Modelled changes to a nanobody against a HicB-like antitoxin

The target was a HicB-like antitoxin domain-containing protein from Eubacteriales, possibly shown here as a single domain of a longer protein. HicB antitoxins neutralize the HicA toxins they are paired with. Everything below about structure or binding was computed, not measured at the bench.

Target sequence: MSLKEYMELPYSMSIIPDTVEGGFTVIFPELPGCMTCGDTIEEAVEMAMDAKKCWLEDAIEMGKKIPLP

The binder was a nanobody of 123 residues, numbered here straight along the chain rather than by an antibody scheme.

Starting binder sequence: QVQLVESGGGLAQAGGSLRLSCAASGRTISDDYVAWFRQPPGKEREFVAAGYEVLDVTYYADSVKGRFTISRDNAKNTVYLQMNSLKPEDTAVYYCAAYYGKSLSRGYYEEYWGQGTQVTVSS

In its starting model, the nanobody used both its loops and one face of its framework. From CDR1, Tyr33 packed on the target's Pro29 and Pro32, and its side chain hydrogen-bonded to the backbone of Pro29. From CDR2, Tyr52 lay on Met35, Leu55 on Thr25 and Val57 on Ile16, while Tyr59 packed on Ser14 and Pro29 and hydrogen-bonded to Ser14. Framework residues Phe37, Gln39, Arg45 and Phe47 covered target loop residues, including Pro29, Glu30, Pro32, Lys65 and Pro67. From CDR3, Tyr99 sat on Pro32, Arg106 formed a salt bridge with Asp58, and Glu111 formed another with Lys64.

The first round put isoleucine in place of Tyr99, in CDR3. The variant was scored, and the predicted verdict was beneficial, by a plain margin, so the edit was carried forward. Both side chains packed on the target's Pro32. Elsewhere, the binder's Leu104 gained a contact with Met35, while Tyr33 lost its contact with Pro32. A compact greasy side chain apparently serves against this proline at least as well as an aromatic ring.

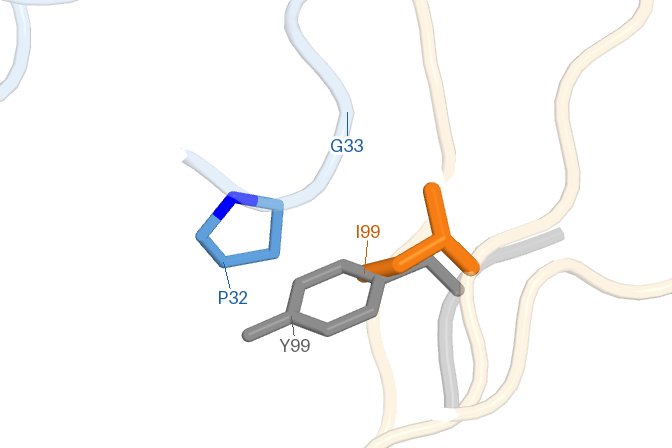
Isoleucine in place of Tyr99, with the old side chain in gray, the new one in orange and target residues Pro32 and Gly33 in blue. Dashes in these pictures mark polar contacts in a single prediction; the text follows the consensus of the predictions, so the two can differ.

The next round tried asparagine in place of Tyr33, in CDR1. The variant was flagged as probably far looser than the best design so far, which was kept. Tyr33 had packed on the target's Pro29 and Met35 and hydrogen-bonded to the backbone of Pro29. With asparagine, the model could not settle on a placement for the binder. Asparagine is polar but has no ring, so it probably could not replace the packing.

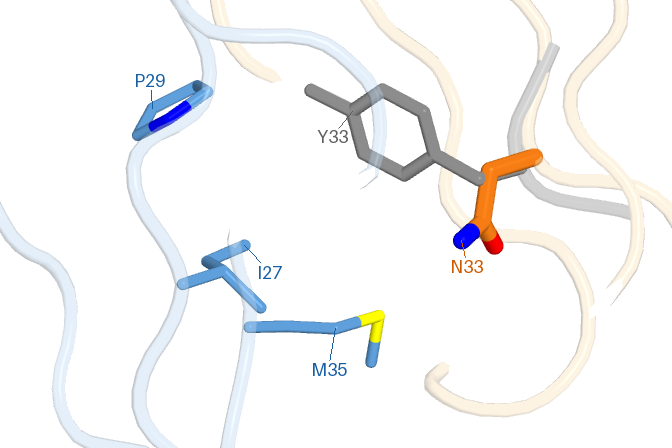
Asparagine in place of Tyr33, with target residues Ile27, Pro29 and Met35.

Leucine in place of Tyr33 followed. It was predicted to leave the binder much less sticky toward the target, and it was not kept. Again no dependable placement emerged. Leucine is greasy but cannot form the side-chain hydrogen bond to Pro29, which suggests that greasiness alone is not enough here.

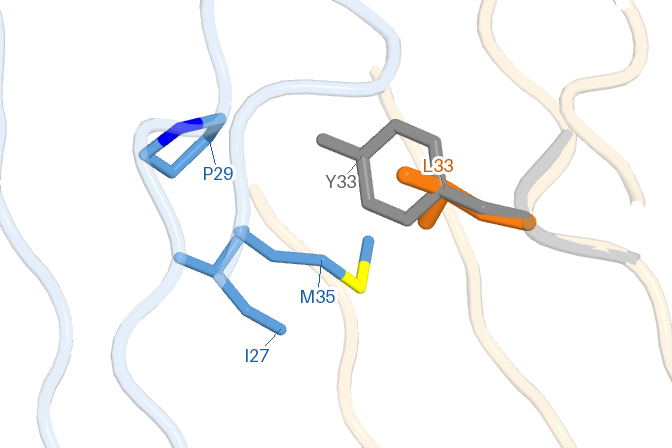
Leucine in place of Tyr33, laid onto the earlier design's pose, with target residues Ile27, Pro29 and Met35.

Phenylalanine in place of Tyr33 was a finer test, since it keeps the ring and removes only the hydroxyl. The variant was scored, and the predicted verdict was strongly detrimental; the best design so far stood. The modelled placement was lost once more. Because the hydroxyl is the only difference, the hydrogen bond to the backbone of Pro29 probably matters a great deal.

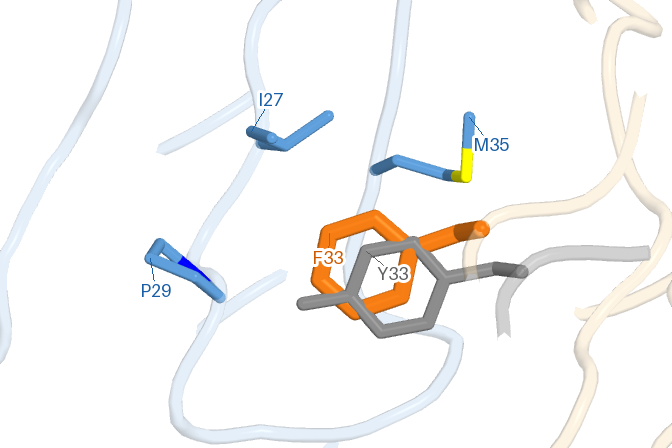
Phenylalanine in place of Tyr33, with target residues Ile27, Pro29 and Met35.

Attention then moved to the far end of CDR3, with aspartate in place of Glu111. This edit was flagged as probably indistinguishable from the best design so far, and it was not carried forward. Glu111 had formed a salt bridge with the target's Lys64; the shorter aspartate only grazed that lysine, and Leu104 lost its contact with Met35. Keeping a negative charge near Lys64 may be enough, even without a close pairing.

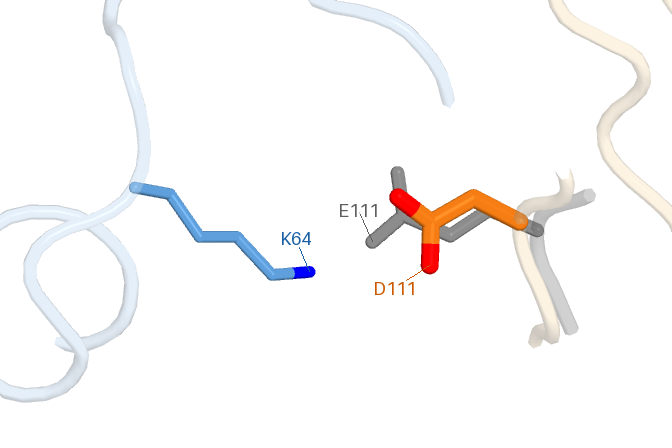
Aspartate in place of Glu111, with target residue Lys64.

Isoleucine in place of Glu111 was predicted to make the binder less sticky toward the target, by a plain margin, and was dropped. The salt bridge with Lys64 disappeared. In exchange, Ile111 packed on Pro32, and the binder's Ile99 picked up Gly33. Those greasy contacts apparently did not make up for the lost charge pairing.

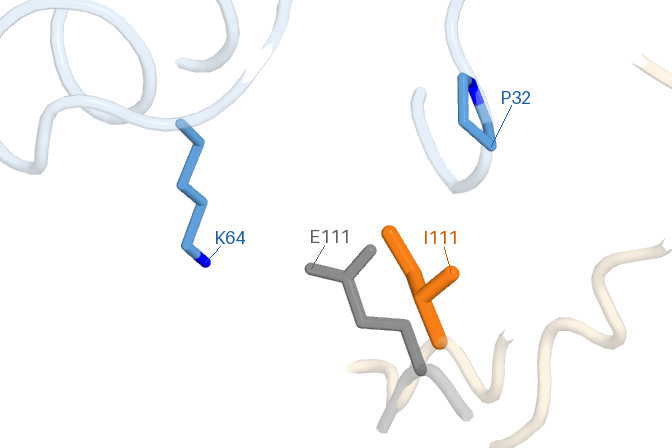
Isoleucine in place of Glu111, with target residues Pro32 and Lys64.

In CDR2, the next edit was leucine in place of Tyr59. The variant was scored, and the predicted verdict was detrimental, plainly so, and the edit was left behind. Leu59 still packed on the target's Ser14 and Pro29, but the hydrogen bond to Ser14 was gone. The model also lost Tyr33's hydrogen bond to Pro29, Phe37's contact with Pro67 and Glu44's with Leu68, while Leu55, Ile99 and Trp113 gained contacts with Asp18, Gly33 and Pro32. The likeliest reason is the loss of tyrosine's polar group, though the wider shifts may have contributed.

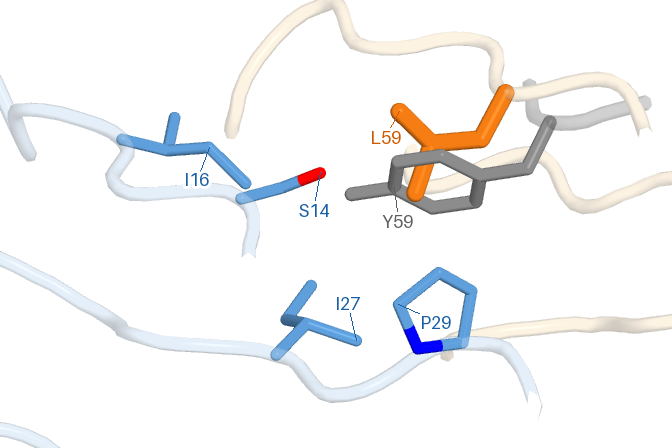
Leucine in place of Tyr59, with target residues Ser14, Ile16, Ile27 and Pro29.

Valine in place of Leu55, also in CDR2, came next. It was flagged as probably looser than the best design so far, by a plain margin, and was not adopted. Leu55 had reached both Ile16 and Thr25 on the target's strands; Val55 kept only Ile16. The smaller side chain probably fills this spot less well.

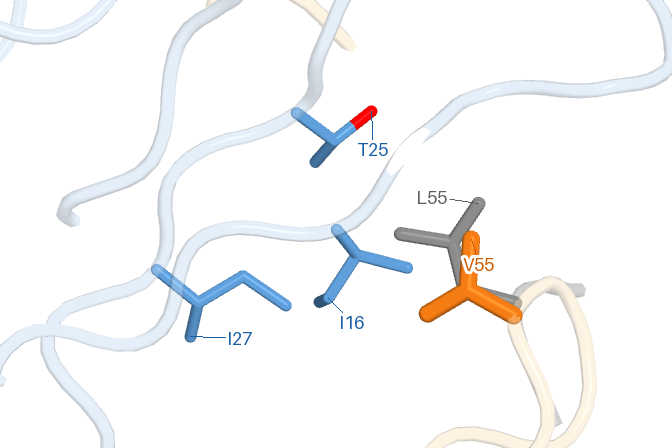
Valine in place of Leu55, with target residues Ile16, Thr25 and Ile27.

Back in CDR3, tyrosine replaced Arg106. The edit was predicted to make the binder stickier toward the target, by a plain margin, and it joined isoleucine at 99 in the best design so far. The contacts do not explain why. Arg106's starting salt bridge with Asp58 was already absent from the design being edited, where the arginine had no steady partner. Tyr106 merely brushed Asp50, and Leu104 lost Met35.

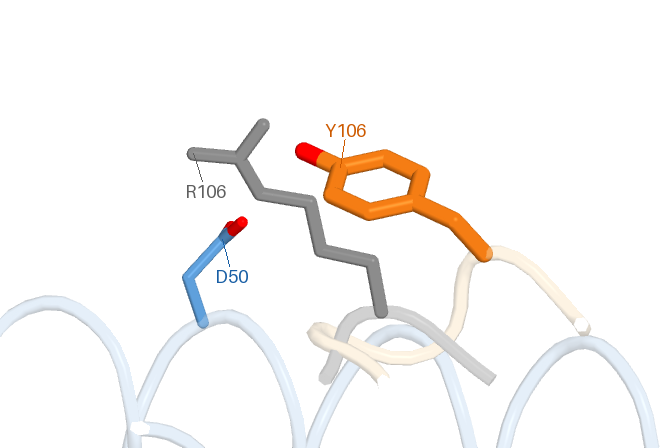
Tyrosine in place of Arg106, with the old binder laid onto the new pose and target residue Asp50.

Asparagine in place of Leu55 returned to CDR2. The variant was scored, and the predicted verdict was severely detrimental; the edit was discarded. Leu55 had packed on Thr25, whereas the asparagine variant found no reliable placement at all. A polar side chain is probably a poor replacement for a greasy one at this position.

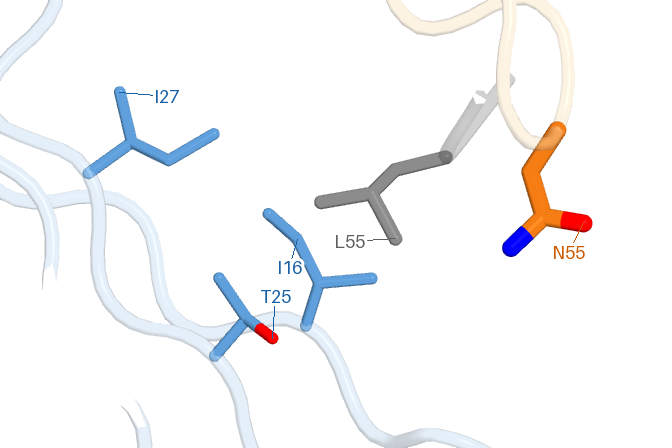
Asparagine in place of Leu55, laid onto the earlier design's pose, with target residues Ile16, Thr25 and Ile27.

Aspartate in place of Ser105, in CDR3, was flagged as probably indistinguishable from the best design so far, which was left unchanged. Neither side chain held a steady contact with the target. That fits the flat result: the added charge had no close partner to help or offend.

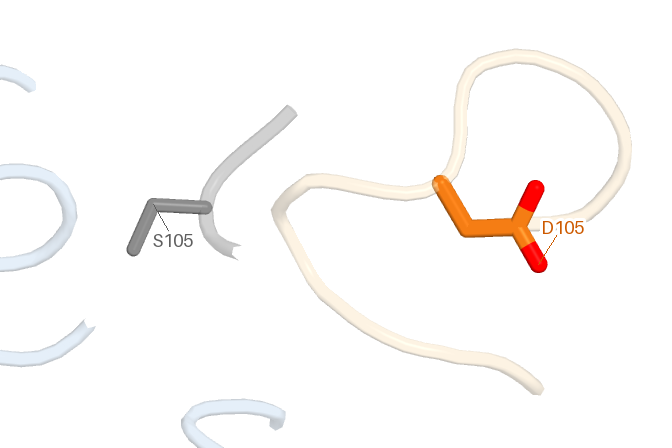
Aspartate in place of Ser105, with the old binder laid onto the new pose and no target residue close enough to be drawn.

The following round put tyrosine in place of Lys102, another CDR3 residue. It was predicted to leave the binder no more or less sticky toward the target, and lysine stayed. Both side chains packed on the target's Met35, so one contact was probably traded for a similar one.

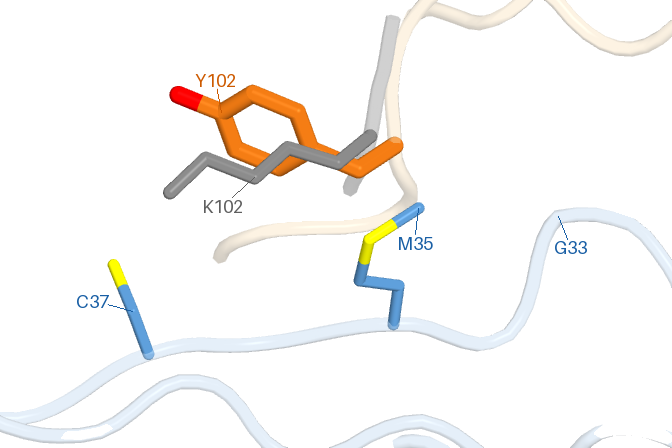
Tyrosine in place of Lys102, with target residues Gly33, Met35 and Cys37.

Phenylalanine in place of Glu111 was then tried. The variant was scored, and the predicted verdict was heavily detrimental, so glutamate was retained. In this design Glu111 only just reached Lys64, yet with phenylalanine the model lost its settled placement. The bulky, uncharged ring removes the negative charge near the lysine and probably also fits poorly.

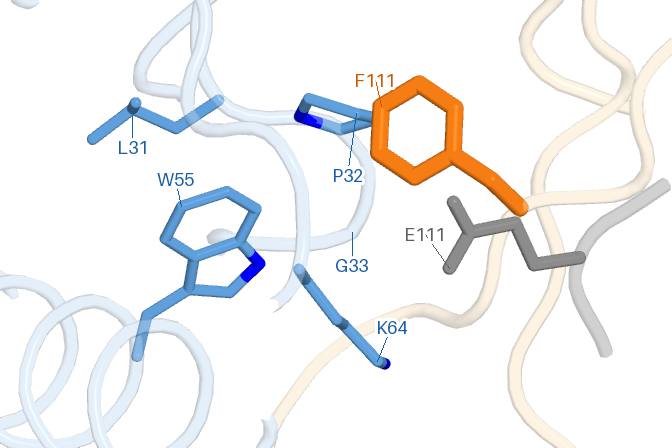
Phenylalanine in place of Glu111, laid onto the earlier design's pose, with target residues Leu31, Pro32, Gly33, Trp55 and Lys64.

Phenylalanine in place of Tyr33 was tested again, now with Tyr106 in the background. It was flagged as probably far looser than the best design so far, and tyrosine remained. Tyr33 had packed on the target's Ile27 and Pro29 and hydrogen-bonded to the backbone of Pro29; the variant had no trustworthy placement. Losing the hydroxyl was apparently just as costly in this setting.

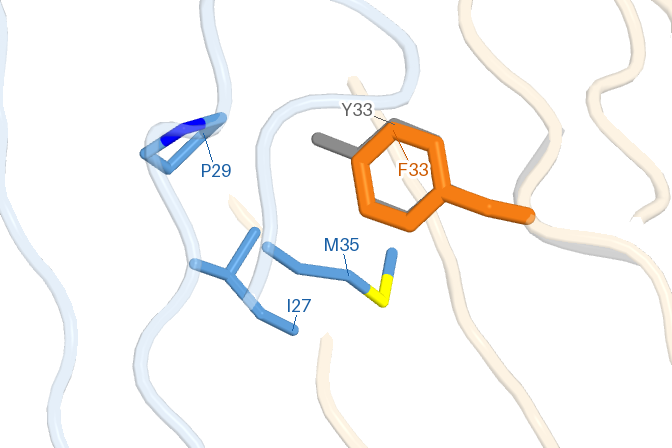
Phenylalanine in place of Tyr33 in the later background, laid onto the earlier design's pose, with target residues Ile27, Pro29 and Met35.

Arginine in place of Lys102 was predicted to make the binder no more or less sticky toward the target, and it was not carried forward. Lysine had packed on Met35, while arginine scarcely met it. The positive charge was unchanged, and this contact seems to contribute little.

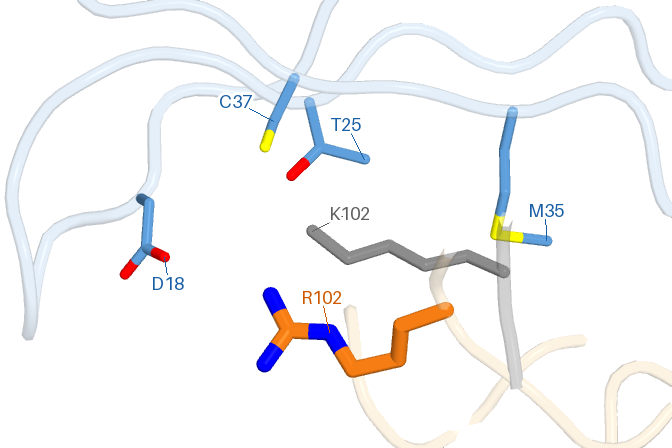
Arginine in place of Lys102, with target residues Asp18, Thr25, Met35 and Cys37.

Isoleucine in place of Leu55 changed the side chain's shape but not its greasy character. The variant was scored, and the predicted verdict was detrimental, by a plain margin; leucine was kept. The contact moved from Thr25 to Ile16, and neighbouring Val57 lost its own contact with Ile16. Shape, as well as greasiness, probably matters here.

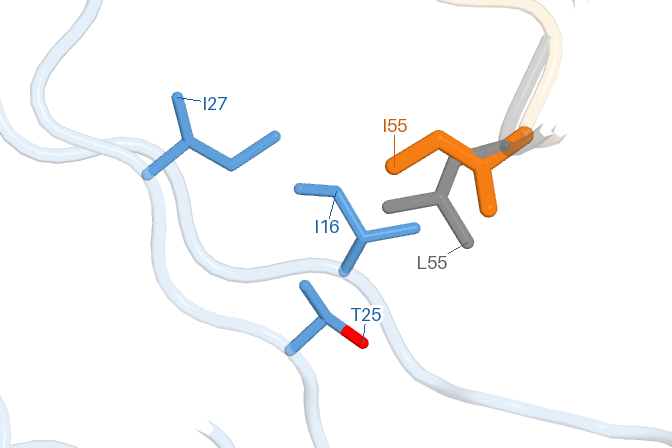
Isoleucine in place of Leu55, with target residues Ile16, Thr25 and Ile27.

Serine in place of Tyr33 was flagged as probably far looser than the best design so far, and it was rejected. The packing on Ile27 and Pro29 and the hydrogen bond to Pro29 gave way to a model with no stable placement. Serine has a hydroxyl but no ring, so a small polar group alone probably cannot do tyrosine's work.

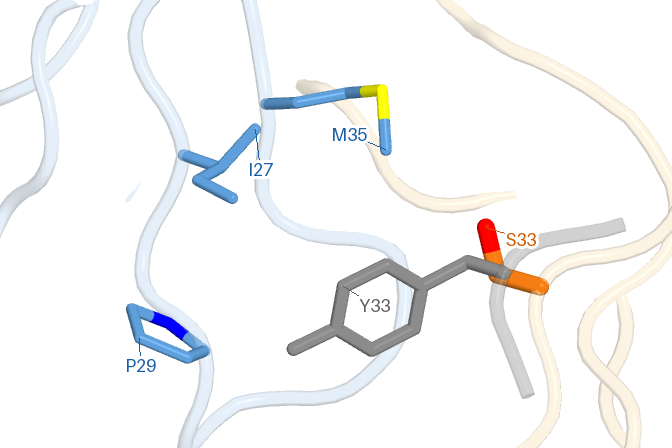
Serine in place of Tyr33, with target residues Ile27, Pro29 and Met35.

Phenylalanine in place of Gly101, in CDR3, was predicted to make the binder far stickier toward the target, and it was carried forward. Gly101 had only skimmed Met35; Phe101 packed on both Gly33 and Met35. Tyr106 now packed on the target's Cys34 and Trp55 and hydrogen-bonded to the backbone of Trp55, while Tyr52 lost Ile27. The new ring probably helped by adding greasy surface where glycine had none, and the better-placed Tyr106 may have shared in the gain.

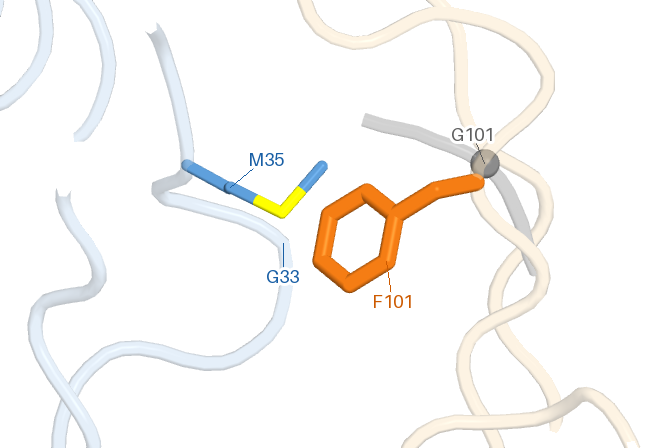
Phenylalanine in place of Gly101, with target residues Gly33 and Met35.

The overall best design was therefore the one carrying isoleucine at 99, tyrosine at 106 and phenylalanine at 101. It was predicted to be far better than the starting nanobody, with a confidently modelled interface.

Final binder sequence: QVQLVESGGGLAQAGGSLRLSCAASGRTISDDYVAWFRQPPGKEREFVAAGYEVLDVTYYADSVKGRFTISRDNAKNTVYLQMNSLKPEDTAVYYCAAIYFKSLSYGYYEEYWGQGTQVTVSS

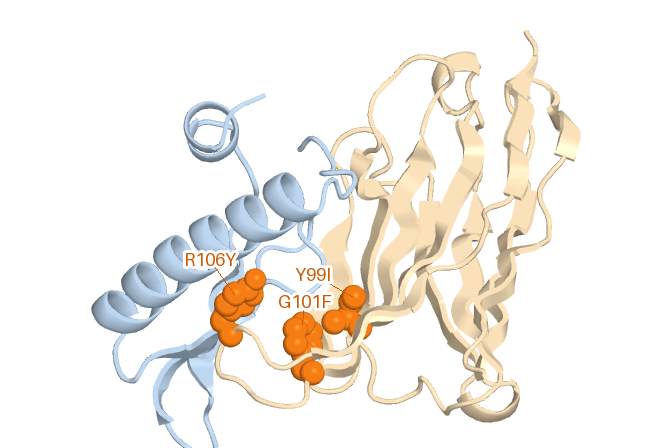
The whole final complex, with the target in pale blue, the binder in pale orange and the side chains that differ from the start as orange spheres.

Taken together, the predictions favor a binder that anchors itself on the target's Pro29 loop and neighbouring strands, then covers Gly33 to Met35 and the helix around Trp55 with CDR3. Position 33 asks for tyrosine: asparagine, leucine, serine and phenylalanine all failed badly in the models, so ring and hydroxyl both appear necessary. Position 59 also favors tyrosine, which pairs with Ser14, over leucine, the only alternative tried. Position 55 wants leucine; valine and isoleucine were plainly worse in the models, and polar asparagine much worse.

In CDR3, position 111 favors an acid near Lys64. Glutamate and aspartate were predicted to be about equal, while isoleucine was worse and phenylalanine much worse. Isoleucine suits position 99 against Pro32, and phenylalanine suits position 101 against Gly33 and Met35. Tyrosine is favored over arginine at 106, but its many contacts with the helix appeared only alongside Phe101, so how much each contributes remains unsettled. Positions 102 and 105 tolerated the changes tried and offer little leverage so far. What the predictions advise against is removing Tyr33's ring or hydroxyl, putting a polar side chain at 55, or giving up the negative charge facing Lys64.